Substitutions in a minibinder against mannose-1-phosphate guanylyltransferase

The binder covers a surface of a gammaproteobacterial mannose-1-phosphate guanylyltransferase where a helix, several strands and their neighbouring loops meet, placing aromatic and aliphatic side chains among charged ones. The binder is an 82-residue miniprotein. All structures and binding effects described here, however plausible, are computed rather than measured.

Target sequence: MRAMLLAAGLGTRLRPLTDSRPKPLLEVGGLTLIEHQIRRLQDAGIQEIVVNLHYMGQRIEKTLGDGSRWGAKIHYSWEQDLLETGGGIKAALDIIGDEAFAVVSSDVYMDMNYEDLPRNLVSGSLGCLVMVSNPPHHPRGDFSLNGDRLEFEGNRMTYSGVSVLNPEIFQGIEEDAFPLRWALERAITAGRLHGMLHNGYWCDVGTPERYALLEKHLSSLEADE

Starting binder sequence: DEEEVERLFDKALDNPDFRDQFFGGDNFYGDGDDDLSREELLARFRRFLKFLSRYAGDLDDYYRRFLRRLDDSDDDRRRRRQ

Predicted starting complex, target first:
Amino acid sequence: MRAMLLAAGLGTRLRPLTDSRPKPLLEVGGLTLIEHQIRRLQDAGIQEIVVNLHYMGQRIEKTLGDGSRWGAKIHYSWEQDLLETGGGIKAALDIIGDEAFAVVSSDVYMDMNYEDLPRNLVSGSLGCLVMVSNPPHHPRGDFSLNGDRLEFEGNRMTYSGVSVLNPEIFQGIEEDAFPLRWALERAITAGRLHGMLHNGYWCDVGTPERYALLEKHLSSLEADE
Amino acid sequence: DEEEVERLFDKALDNPDFRDQFFGGDNFYGDGDDDLSREELLARFRRFLKFLSRYAGDLDDYYRRFLRRLDDSDDDRRRRRQ
Repeated sequence: MRAMLLAAGLGTRLRPLTDSRPKPLLEVGGLTLIEHQIRRLQDAGIQEIVVNLHYMGQRIEKTLGDGSRWGAKIHYSWEQDLLETGGGIKAALDIIGDEAFAVVSSDVYMDMNYEDLPRNLVSGSLGCLVMVSNPPHHPRGDFSLNGDRLEFEGNRMTYSGVSVLNPEIFQGIEEDAFPLRWALERAITAGRLHGMLHNGYWCDVGTPERYALLEKHLSSLEADE
Repeated sequence: DEEEVERLFDKALDNPDFRDQFFGGDNFYGDGDDDLSREELLARFRRFLKFLSRYAGDLDDYYRRFLRRLDDSDDDRRRRRQ
């Protein structure tokens, strides 16, 4: 299984922290945000990782190199224009290939064991999203989880930024730039998008306040060791 | 049909769920881009509707589900005001 690791975002709400450093390279708990994800992927035996680059992409590429430091192999998908997440993943499909693949945002921290990610999707499924409880800043959530199927209606939960997708989810999309949400909603409408629940720790590192909360969380884990 | 598009746009713009989801781009965490003008948001909305119309196997069913989501959110906001 290959993974798409999303790193092309601008990080504007983390200013001034991101004025001199791209968001994936912000340090928390002694590691960069993106390194936390690389280590979790590697621990799960997911060694081939595609990273999309745009904002300060040369600095990210220089820092990560070929991934051999983590026993990984990192491929880079350079985006000259902002493609949004859906467009960025679609542009990288020639590197990702034609099998189910993991999608991981560098914008989040989650204590999930990525061995629990499905290596094979259920028959006819276009994907499996890892869902979490709604954080205080996103009380409305994204999609409801009914059994293992995602739907629009009901008690909505928040998409964690971690999923497994079938490349078919992008089939026939002509647009170069589009949000991932559009492909996900098309799959939900077709009854072909699934989900799983993560009840552990999750944090989207979108503001200095949430960045500080994550630092505090990780510091408390080190003290307990 | 343009009248319907602008009506749906105004409903979506006034609903926080759809404003974050639709006009925030890839933002699943409620962190939208608030700097866009009404004209830019309407252009994004037309892009979204065009996407729905191209990729729905049953266009009417796709639009009916979308409209139902907008109406349901609108009713919830009205109840909270009371």

At the start, a binder loop sets F28 against target F143, Y159 and L184, while binder F48 and F51, in helix 3, lie against target W182. Each round alters the running best, and its substitutions are carried forward only if the prediction improves.

Round 1 makes F22→V in binder helix 2, where the phenylalanine has no lasting contact with the target. The result is predicted to be a far better binder and becomes the running best. The binder shifts, and the backbones of its V22 and Q21 form hydrogen bonds with target W182, while binder D26 gives up its bonds to target T85. Since valine makes contact through its backbone, the gain may come from removing bulk and letting the helix settle differently.

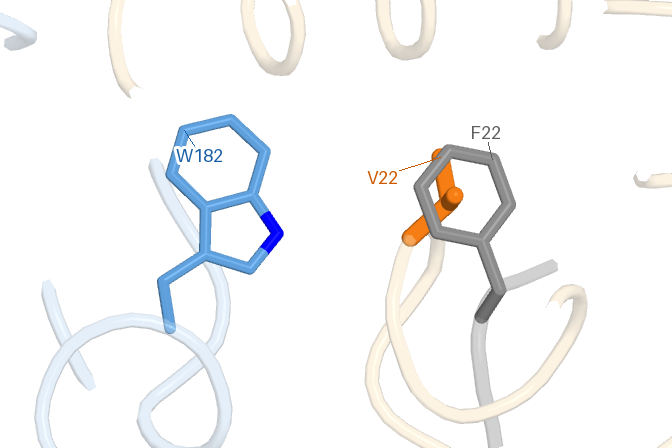
F22→V is shown beside target W182, with the old side chain gray, the new one orange and the target blue. The close-ups each come from a single predicted structure, whose polar contacts are dashed; the text follows the consensus of the predictions, so the two can differ.

Round 2 makes F28→H in the binder loop, where the ring rests against target F143, Y159, R181 and L184. Under this substitution, the interface is predicted to become weaker. Histidine lies instead against target H138, T158 and W202, and neighbouring binder Y29 loses contacts. A smaller, more polar ring probably suits the largely hydrophobic patch less well.

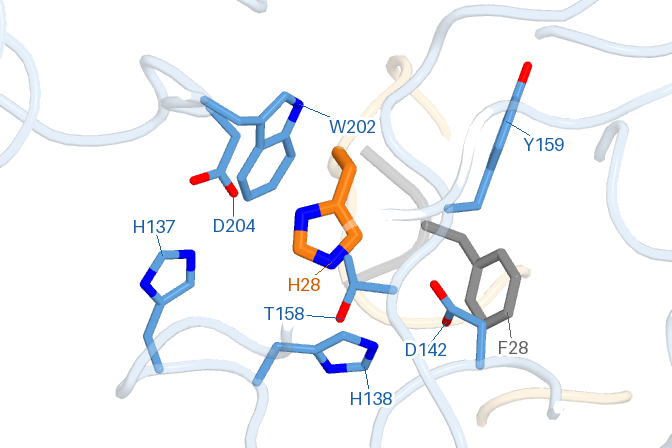
F28→H is shown near target H138, T158, Y159 and W202, with the old binder overlaid on the new pose.

Round 3 combines G25→P + N27→S in the same loop. Binder G25 has no stable partner, whereas N27 touches target H138 and hydrogen-bonds to target D142. After the pair, predicted affinity is lower. Neither new residue holds a contact, the binder moves, and its V22 loses the bond to target W182. Either a stiffer loop or the shorter serine could be responsible.

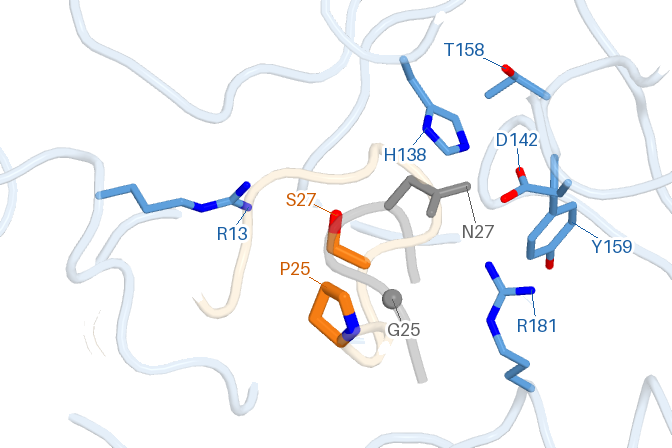
G25→P + N27→S is shown with target H138, D142 and R181.

Round 4 makes D20→E + N27→S. Binder D20, in helix 2, forms a salt bridge with target R140, and N27 meets target H138 and D142. Next to the running best, this variant is expected to bind far worse. Serine preserves the asparagine's contacts, but glutamate loses the salt bridge and approaches the negatively charged target D142. Repulsion is a plausible cause in this pose, although neither substitution is isolated.

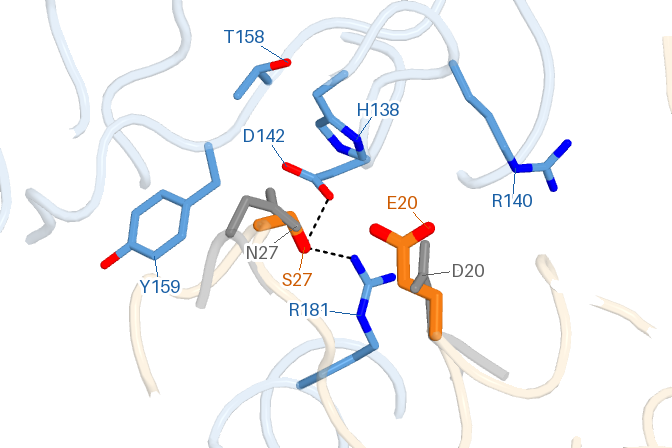
D20→E + N27→S is shown with target H138, R140, D142 and R181.

Round 5 makes Y29→L + Y55→Q, both in loops. Binder Y29 lies against target S105, V108 and Y159 through G161, bonding to the backbone there, while Y55 leans on target R186. The modelled variant is probably a better binder, and both substitutions join the running best. Leucine occupies the patch of target D142, F143, Y159 and R181, and its backbone pairs with those of target L180 and R181. Glutamine hydrogen-bonds to target R186. A compact hydrophobic anchor and a new polar bond may both contribute.

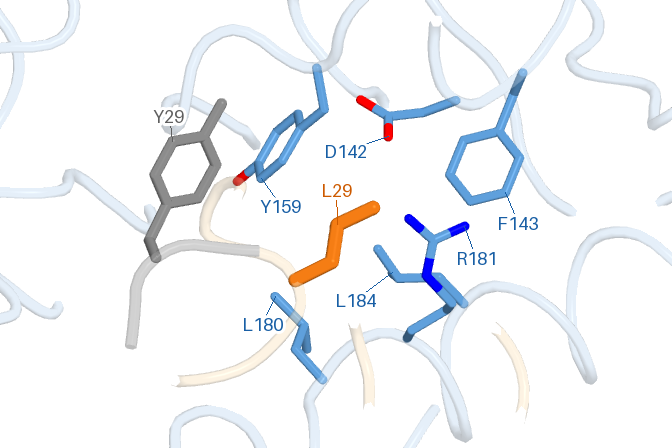
Y29→L is shown among target F143, Y159, L180 and R181, with the old binder overlaid on the new pose.

Round 6 makes G25→P alone, at a loop position that still lacks a steady target partner. Under this substitution, the computed interface becomes far weaker. Proline reaches target H138, but the binder shifts and loses the salt bridges from its D17 and D20 to target R156 and R140, respectively. Glycine probably permits a loop shape that proline's ring restricts.

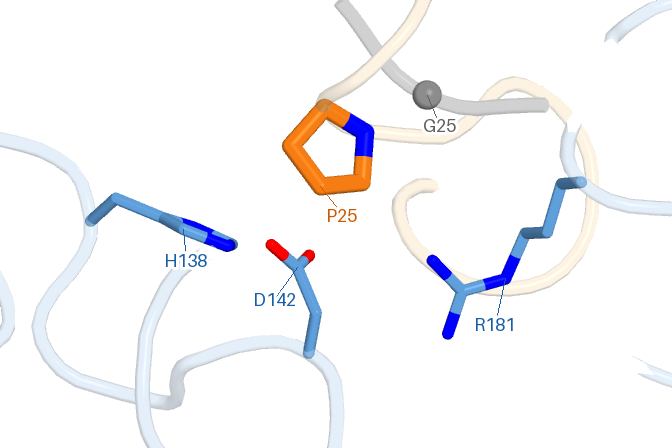
G25→P is shown with target H138, D142 and R181.

Round 7 makes P16→D + N27→S + F48→L. Binder P16, in helix 2, grazes target R140, N27 bonds to target D142, and F48 rests on target W182. After these changes, the expected affinity is lower. The aspartate's backbone bonds to target R140 and leucine still meets target W182, but serine loses the asparagine's bond and the pose changes. The cost cannot be assigned to any one substitution.

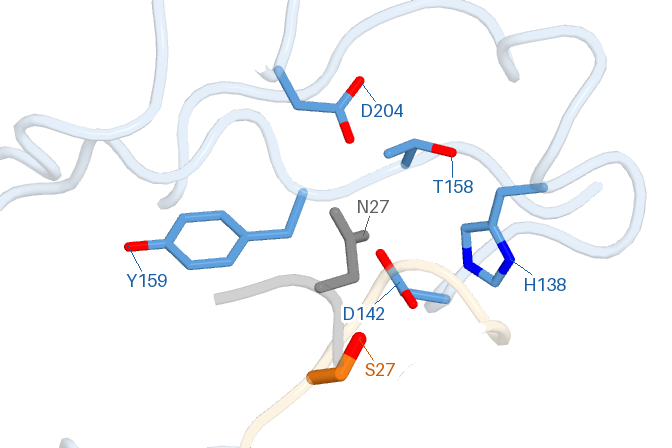
N27→S is shown with target H138, D142 and Y159.

Round 8 makes V22→Y, replacing the helix 2 valine whose backbone bonds to target W182. Next to the running best, the variant is predicted to bind worse. Tyrosine contacts target R181 and bonds to target E185, but the valine's backbone bond disappears, as do those from binder D20 and G24 to target R181. Together with the original phenylalanine, this suggests that an aromatic ring here hinders close approach of the backbone.

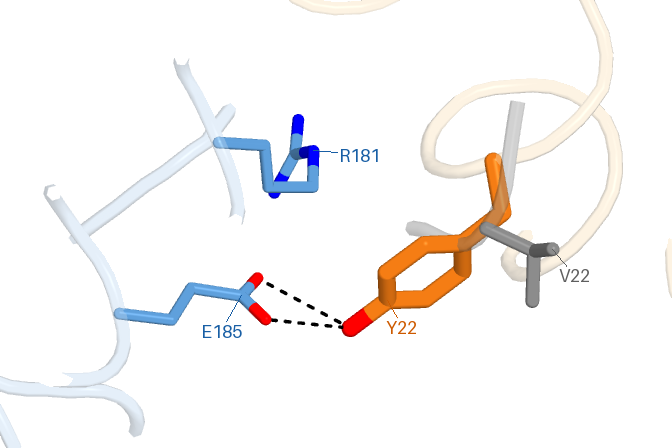
V22→Y is shown beside target R181 and E185, with the old binder overlaid on the new pose.

Round 9 makes D33→E at a binder loop position with no persistent target contact. By prediction, this is probably a neutral change, and it is not kept. Glutamate finds no partner either, so lengthening the side chain at the same charge appears to matter little.

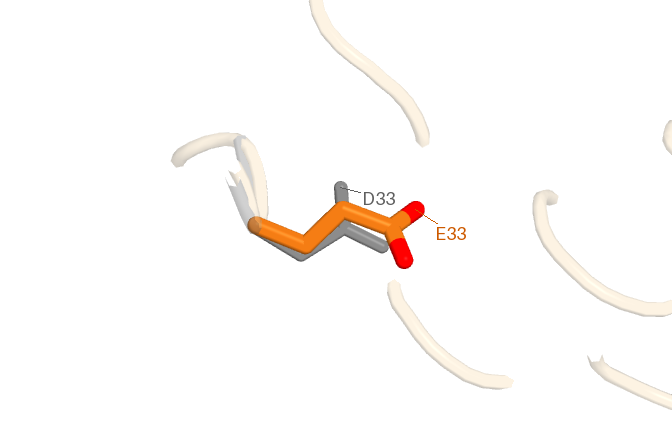
D33→E is shown with no target residue close enough to draw.

Round 10 makes F48→L alone, where the helix 3 phenylalanine sits against target W182. Under this substitution, the interface is expected to become far weaker. Leucine still touches the tryptophan, yet the binder shifts, and its D20 and V22 lose their backbone bonds to target R181 and W182. A broad aromatic face probably positions the binder in a way that a branched aliphatic group cannot.

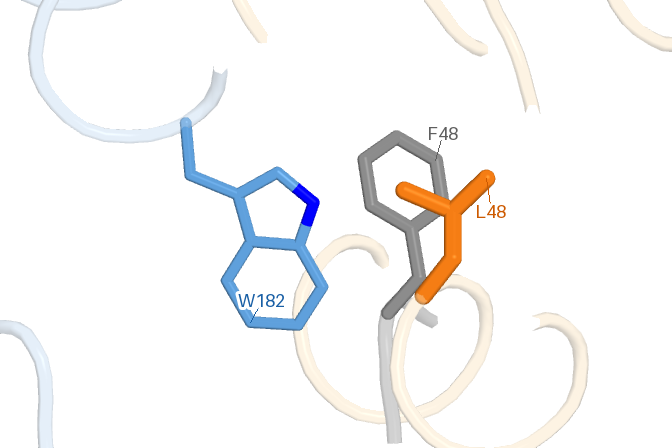
F48→L is shown against target W182.

Round 11 makes P16→D + D20→E + F51→Y. Binder P16 brushes target R140, D20 pairs with that arginine and bonds through its backbone to target R181, and F51 contacts target I173 and W182. After these substitutions, predicted affinity is higher, and all three enter the running best. Tyrosine stays against target W182, meets target E175 and hydrogen-bonds to target R186. Binder D16 has no stable contact and E20 only glancing ones, while binder D35 gains a salt bridge to target R15. The added hydroxyl is an appealing explanation, but its effect is not separated from the others.

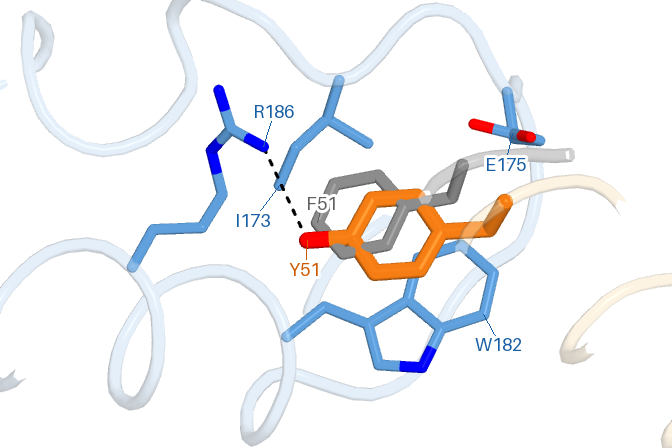
F51→Y is shown with target I173, E175, W182 and R186.

Round 12 makes D33→E + G57→V at two binder loop positions that do not steadily engage the target. Next to the running best, the modelled variant binds worse. Neither new side chain finds a partner, so direct contacts do not explain the result, though binder Q21 loses its bond to target E185. Because D33→E alone appears neutral in round 9, valine may be constraining a turn that glycine allows.

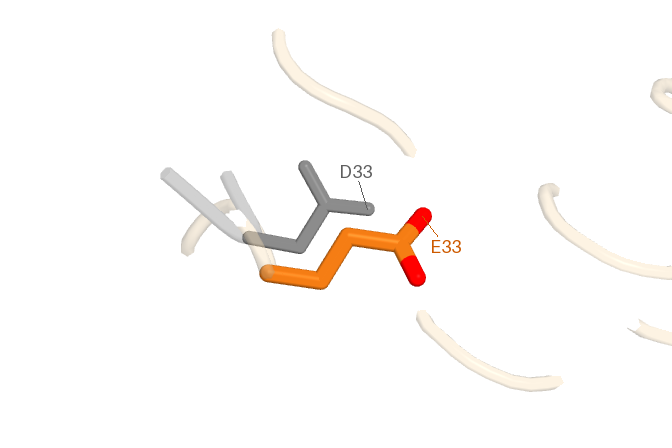
D33→E is shown without target residues, none being near enough to draw.

Round 13 makes N27→S + D72→R. Binder N27 now hydrogen-bonds to target H138 and D142, while D72, in helix 4, has no regular partner. The computed change is probably neutral, and the running best stands. Serine only skims the target, and arginine makes no lasting contact. The asparagine's bonds may be dispensable, or their loss may be offset elsewhere.

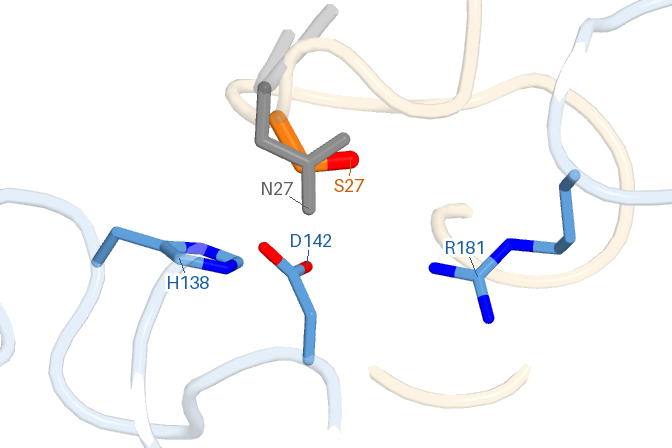
N27→S is shown with target H138, D142 and R181.

Round 14 makes N27→S + D33→E + F48→L. Binder N27 bonds to target H138 and D142, D33 is unengaged, and F48 lies on target W182. Under this combination, the predicted interface becomes weaker. Serine touches target H138 without bonding, glutamate stays free, and leucine remains on target W182, while binder D17 loses its salt bridge to target R140. The decline is consistent with the cost of F48→L alone.

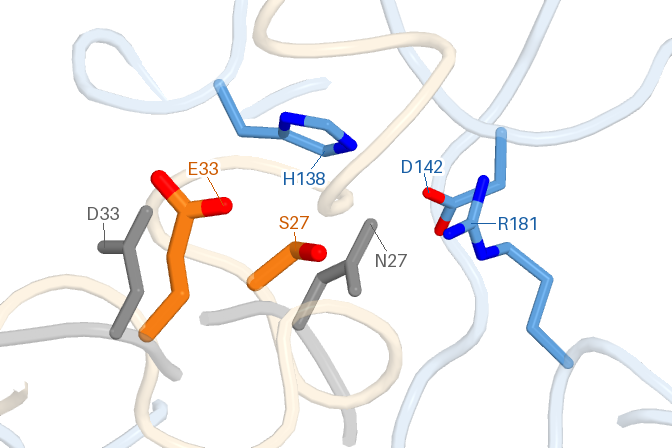
N27→S + D33→E is shown with target H138, D142 and R181.

Round 15 applies G25→P + N27→S to the present running best, in which G25 has no fixed contact and N27 bonds to target H138 and D142. After the pair, computed affinity is far lower. Proline gains no partner, serine scarcely reaches target D142, and binder Y51 loses its bond to target R186. Given rounds 6 and 13, proline's restriction of the loop is the likelier cause.

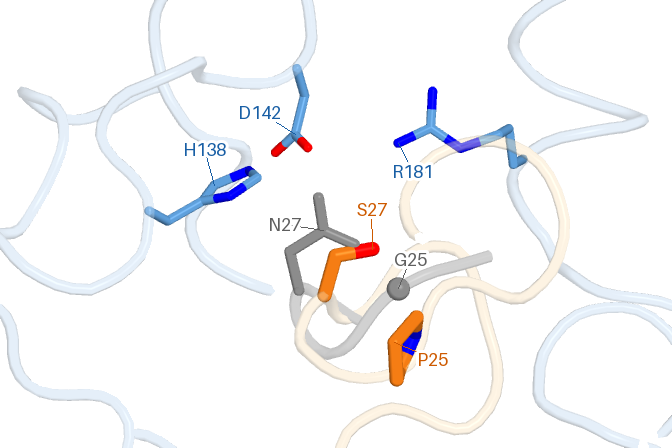
G25→P + N27→S is shown near target H138, D142 and R181.

Round 16 makes G57→V + R65→V, in a binder loop and helix 4, where neither residue currently holds a target contact. Next to the running best, the variant is expected to bind worse. The valines are also unengaged, leaving no direct explanation. As in round 12, binder D17, Q21 and D26 lose contacts with target R140, E185 and R13, which hints at an indirect effect of the shared G57→V.

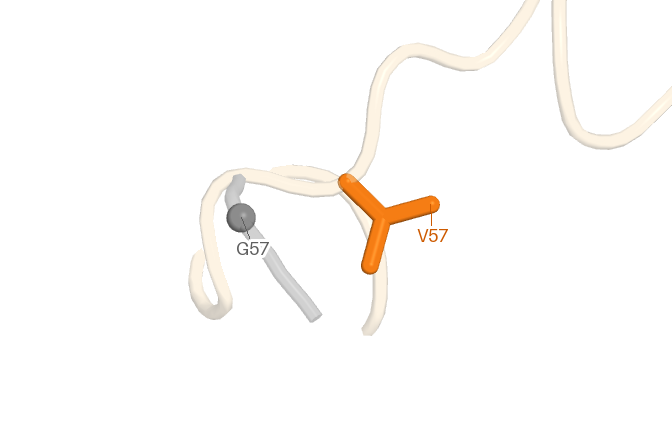
G57→V is shown with the old binder overlaid on the new pose and no target residue close enough to draw.

Round 17 makes V22→Y + F48→L + D72→R. Binder V22 now lacks a steady contact, as does D72, while F48 rests on target W182. The prediction is a far worse binder. Tyrosine bonds to target E185, leucine stays on target W182 and arginine remains free, but binder L29 loses its backbone pairing with target L180. The tyrosine and leucine are each unfavorable alone in earlier rounds, and their costs may combine here.

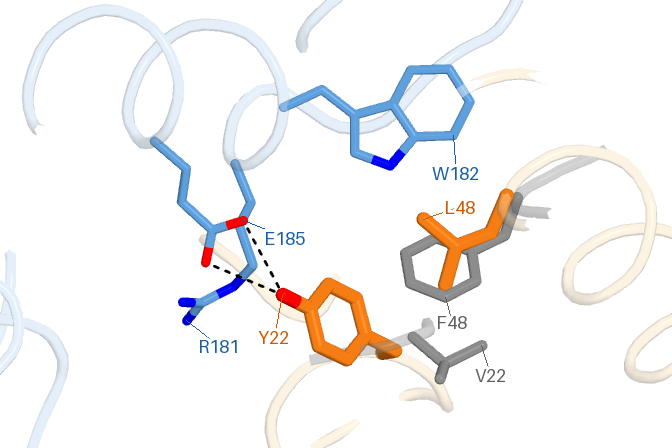
V22→Y + F48→L is shown with target R181, W182 and E185.

Round 18 makes V22→Y alone, replacing the same unengaged valine in helix 2. Under this substitution, the modelled interface becomes weaker. Tyrosine again contacts target R181 and bonds to target E185, while binder Q21 loses its own bond to that glutamate and binder N27 loses its bond to target D142. The large ring seems to displace more useful interactions than it supplies.

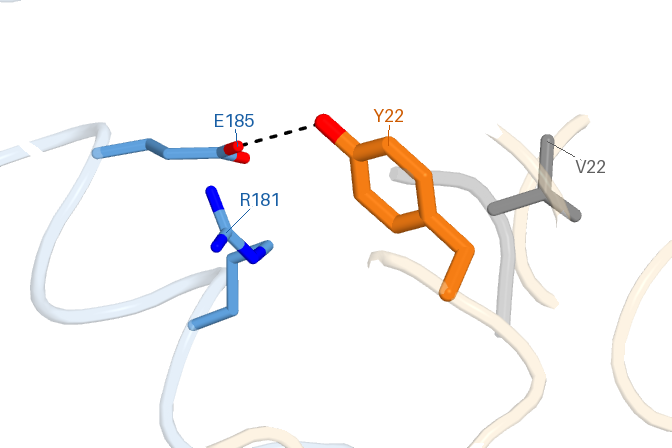
V22→Y is shown beside target R181 and E185.

The overall best is the round 11 design, which carries P16→D + D20→E + F22→V + Y29→L + F51→Y + Y55→Q. It is predicted to bind far better than the start, and its interface is modelled with confidence.

Final binder sequence: DEEEVERLFDKALDNDDFREQVFGGDNFLGDGDDDLSREELLARFRRFLKYLSRQAGDLDDYYRRFLRRLDDSDDDRRRRRQ

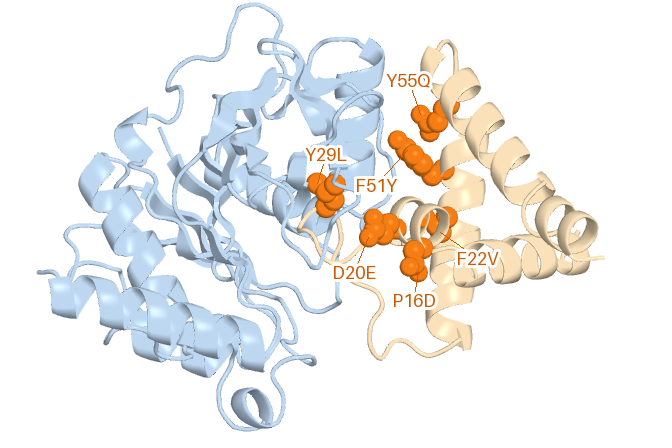
The whole final complex is shown with the target pale blue, the binder pale orange and the side chains that differ from the start as orange spheres.

The predictions favor a binder with two hydrophobic anchors. In the loop, binder F28 ends up against target V108 and Y159 through G161, while L29 occupies the patch at target F143, Y159 and R181 and pairs with the target backbone. In helix 3, aromatic rings at binder positions 48 and 51 lie against target W182. Polar groups surround these anchors: binder Y51 and Q55 bond to target R186, binder R44, R47 and R54 pair with the acidic edge of target E84, E174 and E175, and binder loop aspartates meet target R13 and R15. Support for binder L29, Y51 and Q55 comes only from combined substitutions.

The predictions also favor a small side chain such as valine at binder position 22, glycine at 25 and, less certainly, glycine at 57, while either acidic residue seems acceptable at 33. They argue against an aromatic ring at 22, proline at 25, histidine at 28 and leucine at 48, even where these residues make target contacts of their own.